The target is a KfrA N-terminal DNA-binding domain-containing protein from Betaproteobacteria, possibly a single domain of it.

Target sequence: MLARLLRRLLGRQRPLPPASPEERARRLIAAIDAGGIPLNPIALNRLARELGLEVSRQARPEETVARIRALVARL

Starting nanobody, numbered sequentially along the chain: QVQLQESGGGLVQPGGSLRLSCAASGRTFSTYDISWFRQAPGKEREFVAVADPIVEMTFYADSVQGRFTVSRDDAKNTVYLQMNSLKPEDTAVYYCAITKYYSISRTYHYWGQGTQVTVSS

The predicted pose of the binder on its target:
């Protein structure tokens, strides 16, 4: 009961539920497939690391995208 | 249901600037998926830009990168497209749309009515 009440009160103000790294990766790839070029390399690298990839600060963004795409294809 | 209304289009000289607005009303569960598209005469509708708060990234078509800036005001359920250094090639009807995966194929999205942008000397 208390947990349901708290959820209802928090629900009035809460943003969308947190997406998993896998769902965020799918959204990233869908945006790129629609023709978008991502312009936040810090966020890109963070997502890659959450997916278990090793990413150097000097990695090219397009290489990181290709590695994420390969992971998304296996989901 | 959701309603989308674009505004801010008009006639501008090459090199000029315009700021487009996309206001969302009604049920707004997917306002965070609001993307910009455009369609020039005789061409297919194409992706322009999106600010995705879930991925925490902005995305731009190659043809507009460095000239256009997308932003959001979540308190107003509004997305903006600042267009600088406009070229005649940017002449099109600009639409905002809610899309499931930033695709132009229709599976789960709504489109606004569009706002005309004309870049002419």
């Amino acid at each position: 009961m208390l947990a349901r009440l708290l959820r209802r009160l928090l629900g009035r103000q809460r943003p969308l539920p947190p997406a998993s790294p896998e769902e965020r990766a799918r959204r990233l790839i869908a945006a790129i497939d629609a023709g978008g070029i991502p312009l936040n390399p810090i966020a890109l690298n963070r997502l890659a690391r959450e997916l278990g990839l090793e990413v150097s600060r000097q990695a090219r963004p397009e290489e990181t995208v290709a590695r994420i795409r390969a992971l998304v294809a296996r989901l | 249901q959701v309603q989308l209304q674009e505004s801010g289009g008009g006639l501008v000289q090459p090199g000029g600037s315009l700021r487009l607005s996309c206001a969302a009303s009604g049920r707004t569960f997917s306002t965070y998926d609001i993307s910009w598209f455009r369609q020039a005469p005789g061409k297919e509708r194409e992706f322009v830009a999106v600010a995705d708060p879930i991925v925490e990234m902005t995305f731009y078509a190659d043809s507009v990168q460095g000239r256009f800036t997308v932003s959001r005001d979540d308190a107003k359920n509004t997305v903006y497209l600042q267009m600088n250094s406009l070229k005649p090639e940017d002449t099109a009807v600009y639409y905002c749309a809610i899309t499931k995966y930033y695709s132009i194929s229709r599976t789960y999205h709504y489109w606004g009515q569009g706002t005309q942008v004309t870049v002419s000397s």

All structures here are computer models, and every binding outcome is a prediction drawn from them rather than a measurement.

The first variant combines D52->E in CDR2 with Y102->N in CDR3, and predicted binding is far weaker. In the starting design, binder D52 forms a salt bridge with target R27, while binder Y102 hydrogen-bonds to that arginine and lies against target A30 and A31. E52 keeps the bridge, but the smaller N102 makes no lasting contact. The pose shifts, and binder T58 loses its backbone hydrogen bond to target L39. This pair cannot tell us which swap is responsible, and the starting design remains the template.

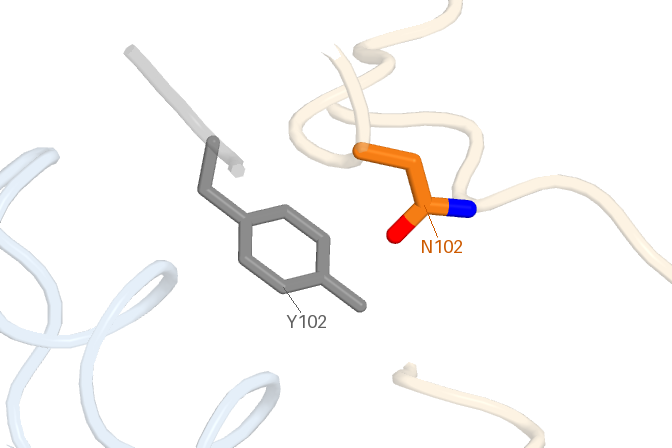
Y102->N, with the old binder laid onto the new pose and no target residue near enough to draw; close-ups show old side chains in gray, new ones in orange and target residues in blue. Throughout, dashed lines are the polar contacts of just the one model drawn; the description keeps to bonds found in a majority of the models.

F59->P, in CDR2, gives a large predicted loss. The template's F59 nestles among target L28, A31, G36, I37 and P38, a nonpolar patch well suited to an aromatic ring. With proline, the model finds no reliable placement for the binder. Proline removes the ring and also constrains the backbone between binder T58 and Y60, whose main chain hydrogen-bonds to that of target L39 and I37, respectively. Either effect could matter.

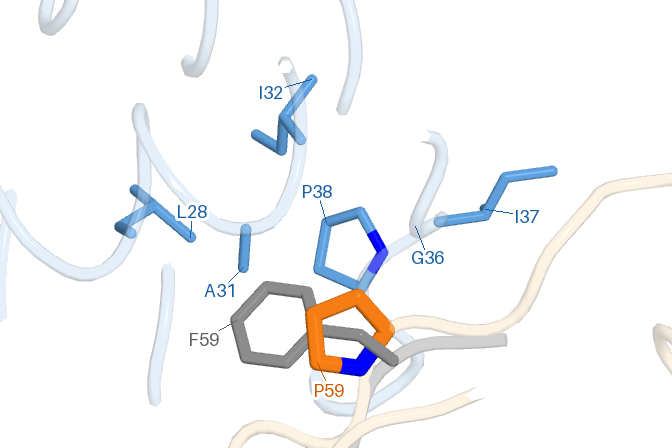
F59->P laid onto the template's pose, with target L28, A31, I32, G36, I37 and P38.

With F59->L, the binder is much less likely to bind, by the model. Again the complex has no dependable pose. Leucine is hydrophobic and leaves the backbone unconstrained, so greasiness alone seems insufficient here. The patch probably needs the size and flat face of phenylalanine, which stays in the template.

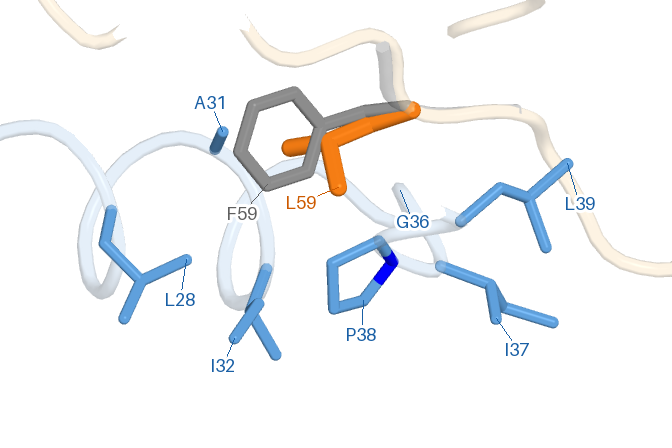
F59->L laid onto the template's pose, with target L28, A31, I32, G36, I37, P38 and L39.

D52->E on its own is strongly disfavored by the calculation. The aspartate's salt bridge to target R27 gives way to a complex that cannot be placed with confidence. The charge is unchanged and the side chain is just one carbon longer, which suggests a tight geometric requirement. This swap could by itself account for the first variant's result, so the cost of Y102->N remains unknown.

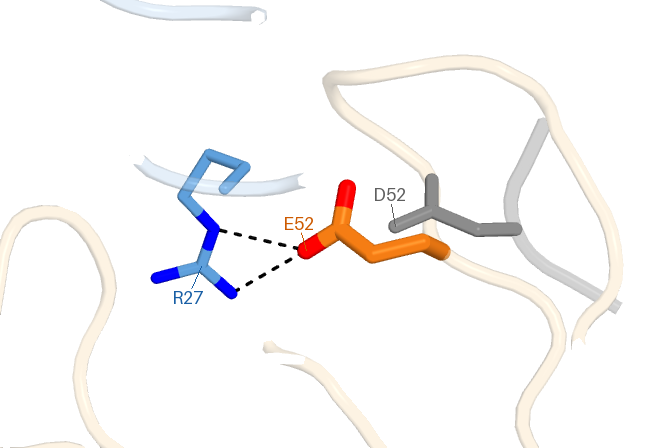
D52->E, with target R27.

V50->F, also in CDR2, brings a predicted gain. The valine has no consistent contact with the target, whereas the larger ring just reaches target R27 and A31. Elsewhere, binder Y32 in CDR1 now rests on target P17 and makes a backbone hydrogen bond to R27. The ring's own contacts are light, so it may help by filling spare room and settling the neighboring loops. This variant becomes the template.

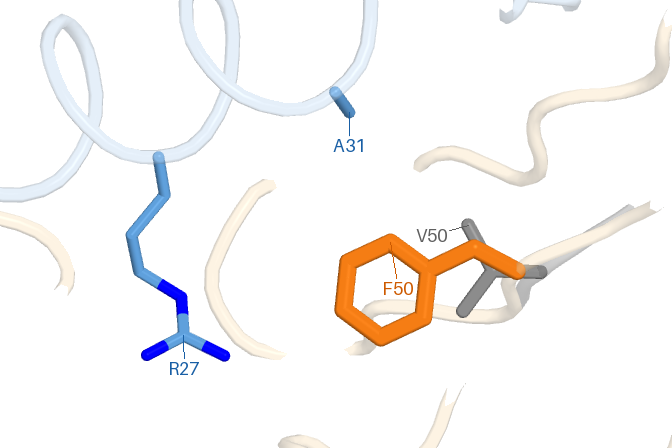
V50->F, with target R27 and A31.

A variant carrying Y101->E and I104->G, both in CDR3, ranks better. Binder Y101 touched target A30 in the starting design but has no persistent contact in the present template, and neither does E101. Binder I104 grazes target R26, while G104 grazes target D33. These contacts do not explain the gain. An added negative charge may suit the arginine-rich target, or glycine may relax the loop, but neither swap can be credited alone. Both are carried into the new template.

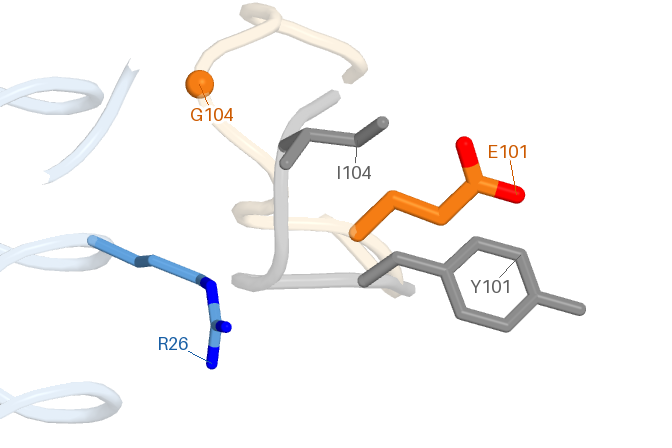
Y101->E and I104->G, with target R26.

Predicted binding falls sharply with Y108->E in CDR3. The tyrosine sits against target A34; the glutamate holds no contact, and the binder changes position. An alanine offers a small nonpolar surface and nothing to pair with a charge, so the ring probably provides support that a carboxylate cannot. The template keeps Y108.

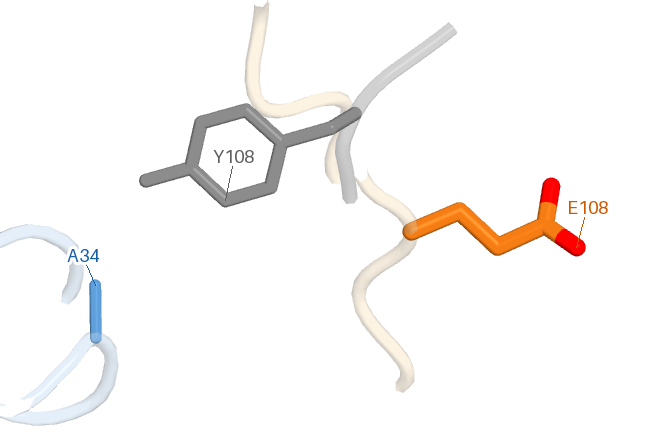
Y108->E, with target A34.

Y102->R leaves the ranking about where it was. In the current template, binder Y102 leans on target R26 and R27. The arginine does not stay in contact with either, as might be expected of like charges, but binder R106 picks up a contact with target D33. The tyrosine's contacts appear dispensable, or at least replaceable. With no clear gain, the swap is not adopted.

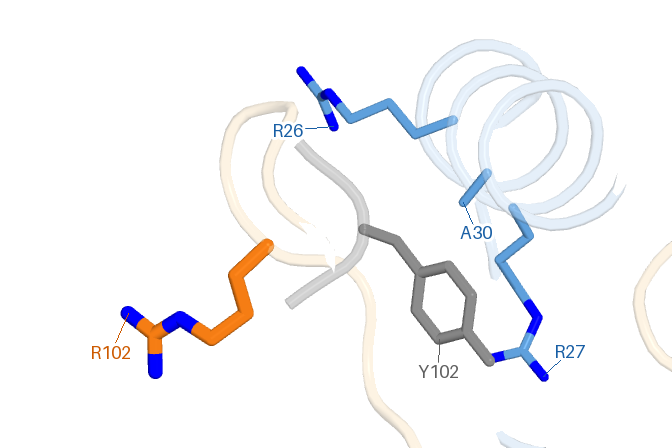
Y102->R, with target R26, R27 and A30.

Pairing Y32->E in CDR1 with R106->N in CDR3 makes little predicted difference. Binder Y32 lies along target L16 and P17 and hydrogen-bonds through its backbone to target R27. E32 gives up the ring contacts but keeps that bond, which needs no particular side chain. Binder position 106 has no regular contact before or after. The backbone bond may matter more than the ring, although the two swaps could offset each other. The template is unchanged.

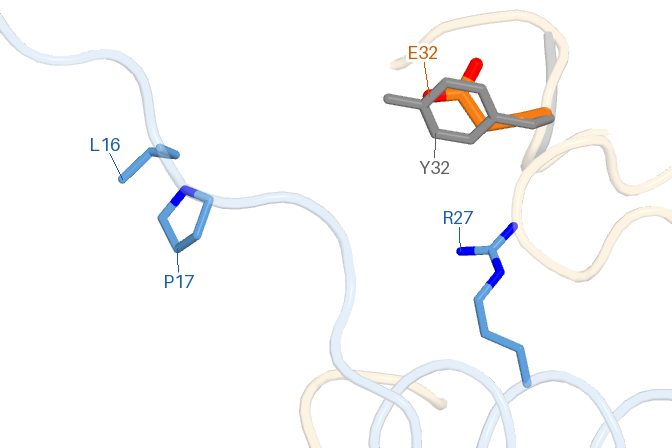
Y32->E, with target L16, P17 and R27.

The calculation is essentially indifferent to S103->G in CDR3. Serine and glycine both just brush target R26, so the hydroxyl seems to add little at this edge of the interface. S103 is retained.

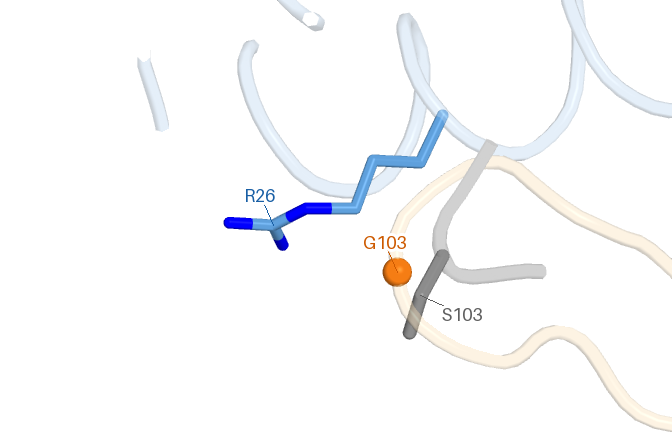
S103->G, with target R26.

Next door, G104->N ranks about level with the template. The glycine's faint contact with target D33 disappears, and asparagine forms nothing lasting in its place. Glycine's special flexibility therefore seems unnecessary here, though this does not settle whether removing the original isoleucine helped. G104 stays.

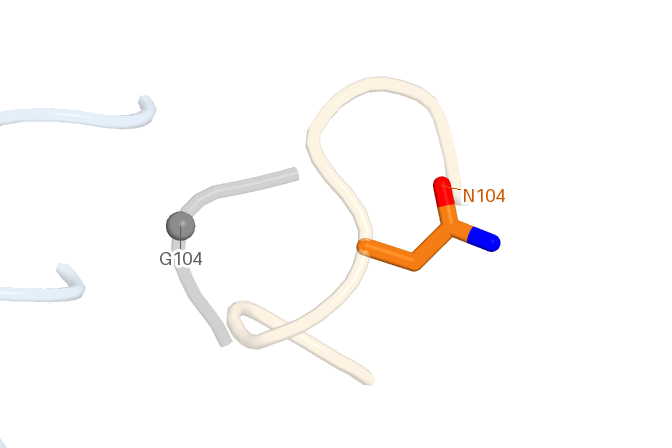
G104->N, with the old binder laid onto the new pose and no target residue near enough to draw.

I54->H, in CDR2, ranks far worse. The isoleucine lies against target R24 and R27, whose long side chains offer nonpolar stems as well as charged tips. Histidine trades R24 for target L16 and adds a hydrogen bond to R27. Meanwhile, binder P53 loses its contact with L16, and binder Y32 loses both P17 and its backbone bond to R27. The polar ring appears to disrupt more than its new hydrogen bond repays, and the template keeps I54.

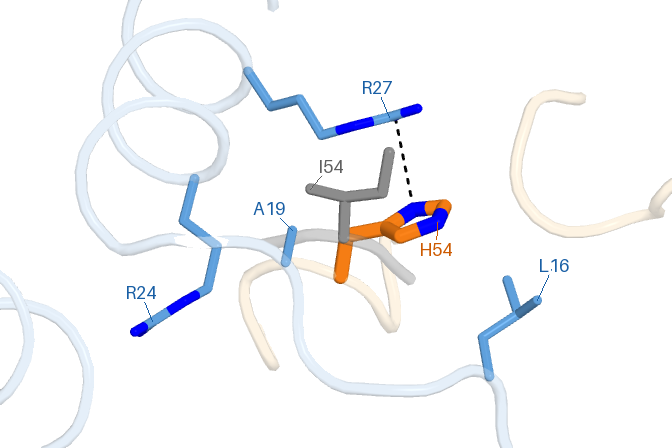
I54->H, with target L16, A19, R24 and R27.

Together, E56->D in CDR2 and Y108->W in CDR3 leave predicted binding much the same. D56 preserves the glutamate's backbone hydrogen bond to target N40 and salt bridge with target R46, and also touches target A43. W108 extends the tyrosine's contact with target A34 to A30 and A31. Binder E101 gains a salt bridge with target R26 and binder R106 meets target R27, while binder F50 leaves A31. Each swap preserves its position's chemistry, which probably explains the tolerance, but the added contacts yield no clear benefit and neither is kept.

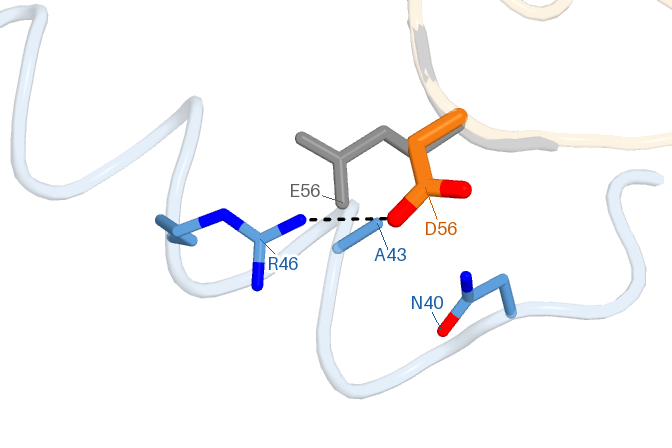
E56->D, with target N40, A43 and R46.

A large predicted loss follows Y32->W with I54->M. Binder W32 still touches target L16 but lacks the tyrosine's P17 contact and backbone bond to R27. Binder M54 keeps R27 and reaches target L16 and A19, leaving R24. The pattern resembles that of H54, hinting that a longer side chain at 54 unsettles this corner, though the bulky tryptophan could equally be at fault. The template stands.

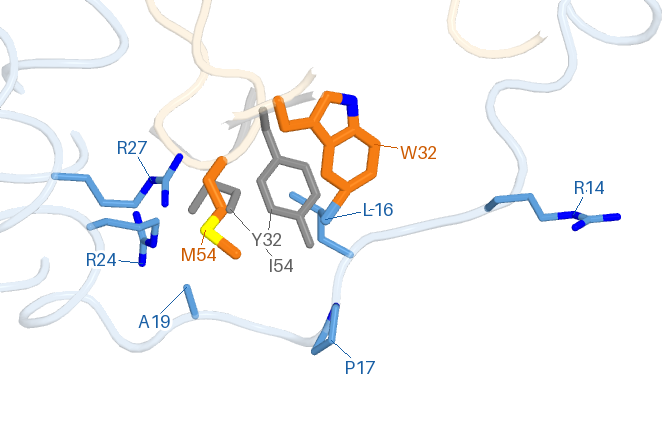
Y32->W and I54->M, with target R14, L16, P17, A19, R24 and R27.

The combination of D52->P and I54->V is heavily disfavored by the calculation. Binder D52 and I54 both engage target R27 in the template, and the variant has no trustworthy pose from which to read new contacts. Proline removes the charge and valine trims the nonpolar side chain, but their effects cannot be separated here. Neither swap is carried forward.

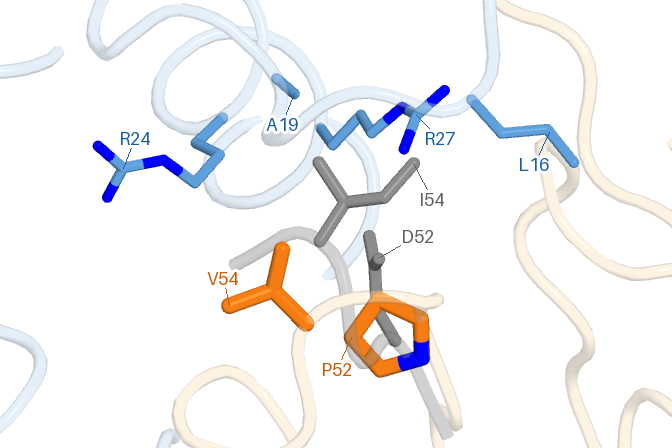
D52->P and I54->V laid out with target L16, A19, R24 and R27.

Swapping E56->G along with Y102->I makes the binder far less likely to bind, by the model. G56 loses the salt bridge with target R46 and the backbone bond to target N40, and I102 loses the tyrosine's contacts with target R26 and R27. The pose moves, and binder Y32 lets go of target L16, P17 and R27. Since variants with D56 or R102 were tolerated, losing the acid is the likelier cause, though this is not isolated. The template is retained.

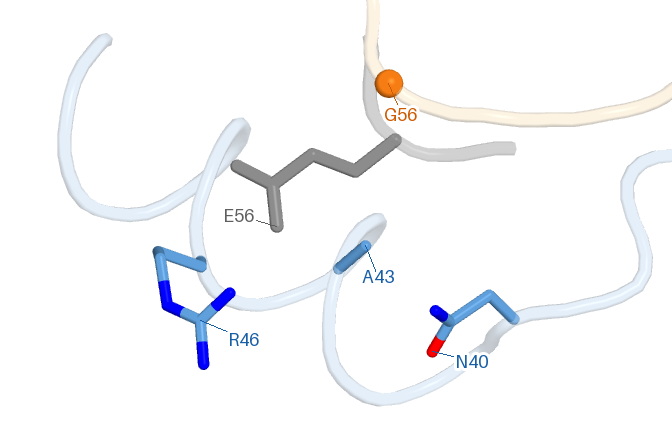
E56->G, with target N40, A43 and R46.

D52->P alone produces a steep predicted loss. Proline cannot replace the salt bridge to target R27, and the model again cannot settle on a pose. This swap is enough to explain the result of its pairing with I54->V, leaving valine's effect open. With glutamate also disfavored, position 52 appears to need both the charge and the short reach of aspartate.

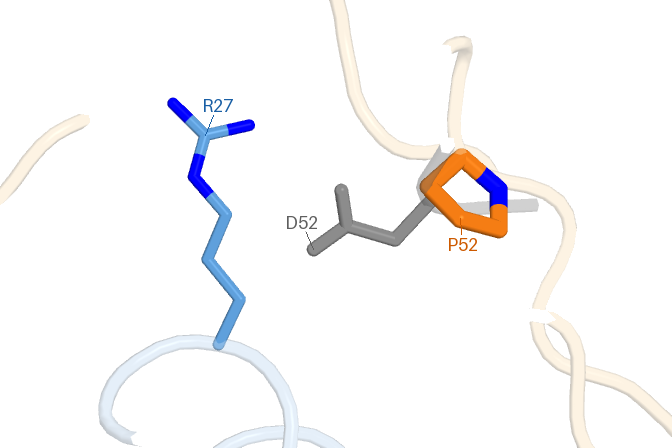
D52->P, with target R27.

The best design overall carries V50->F, Y101->E and I104->G. It ranks far better than the starting nanobody, and its interface is modeled with confidence.

Final sequence: QVQLQESGGGLVQPGGSLRLSCAASGRTFSTYDISWFRQAPGKEREFVAFADPIVEMTFYADSVQGRFTVSRDDAKNTVYLQMNSLKPEDTAVYYCAITKEYSGSRTYHYWGQGTQVTVSS

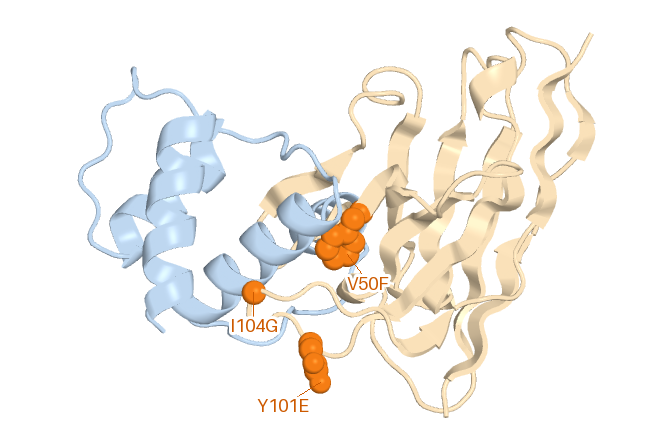
The final complex, with the target in pale blue, the binder in pale orange and side chains that differ from the start as orange spheres.

The predictions favor a binder that surrounds target R27. That means a short acid at binder 52, alongside the salt bridge from binder D33, isoleucine at 54 against the arginine stems, and an intact backbone hydrogen bond from position 32. They also favor aromatic rings on the target's nonpolar surfaces: F59 in the patch formed by L28, A31 and G36 to P38, F50 beside A31, and tyrosine or tryptophan at 108 over A34. An acid of either length at binder 56 appears to suit target R46. Binder T58 and Y60 pair with the target's backbone, and F47 and M57 add nonpolar contacts, though these positions were never varied.

Binder positions 102 to 104 and 106 look more forgiving, and E101 with G104 is favored as a pair. The calculations argue against lengthening the acid at 52, proline at 52 or 59, leucine at 59, histidine at 54 and glutamate at 108. An extra contact is not enough to improve predicted binding, and it is best avoided when it displaces those already in place around target R27.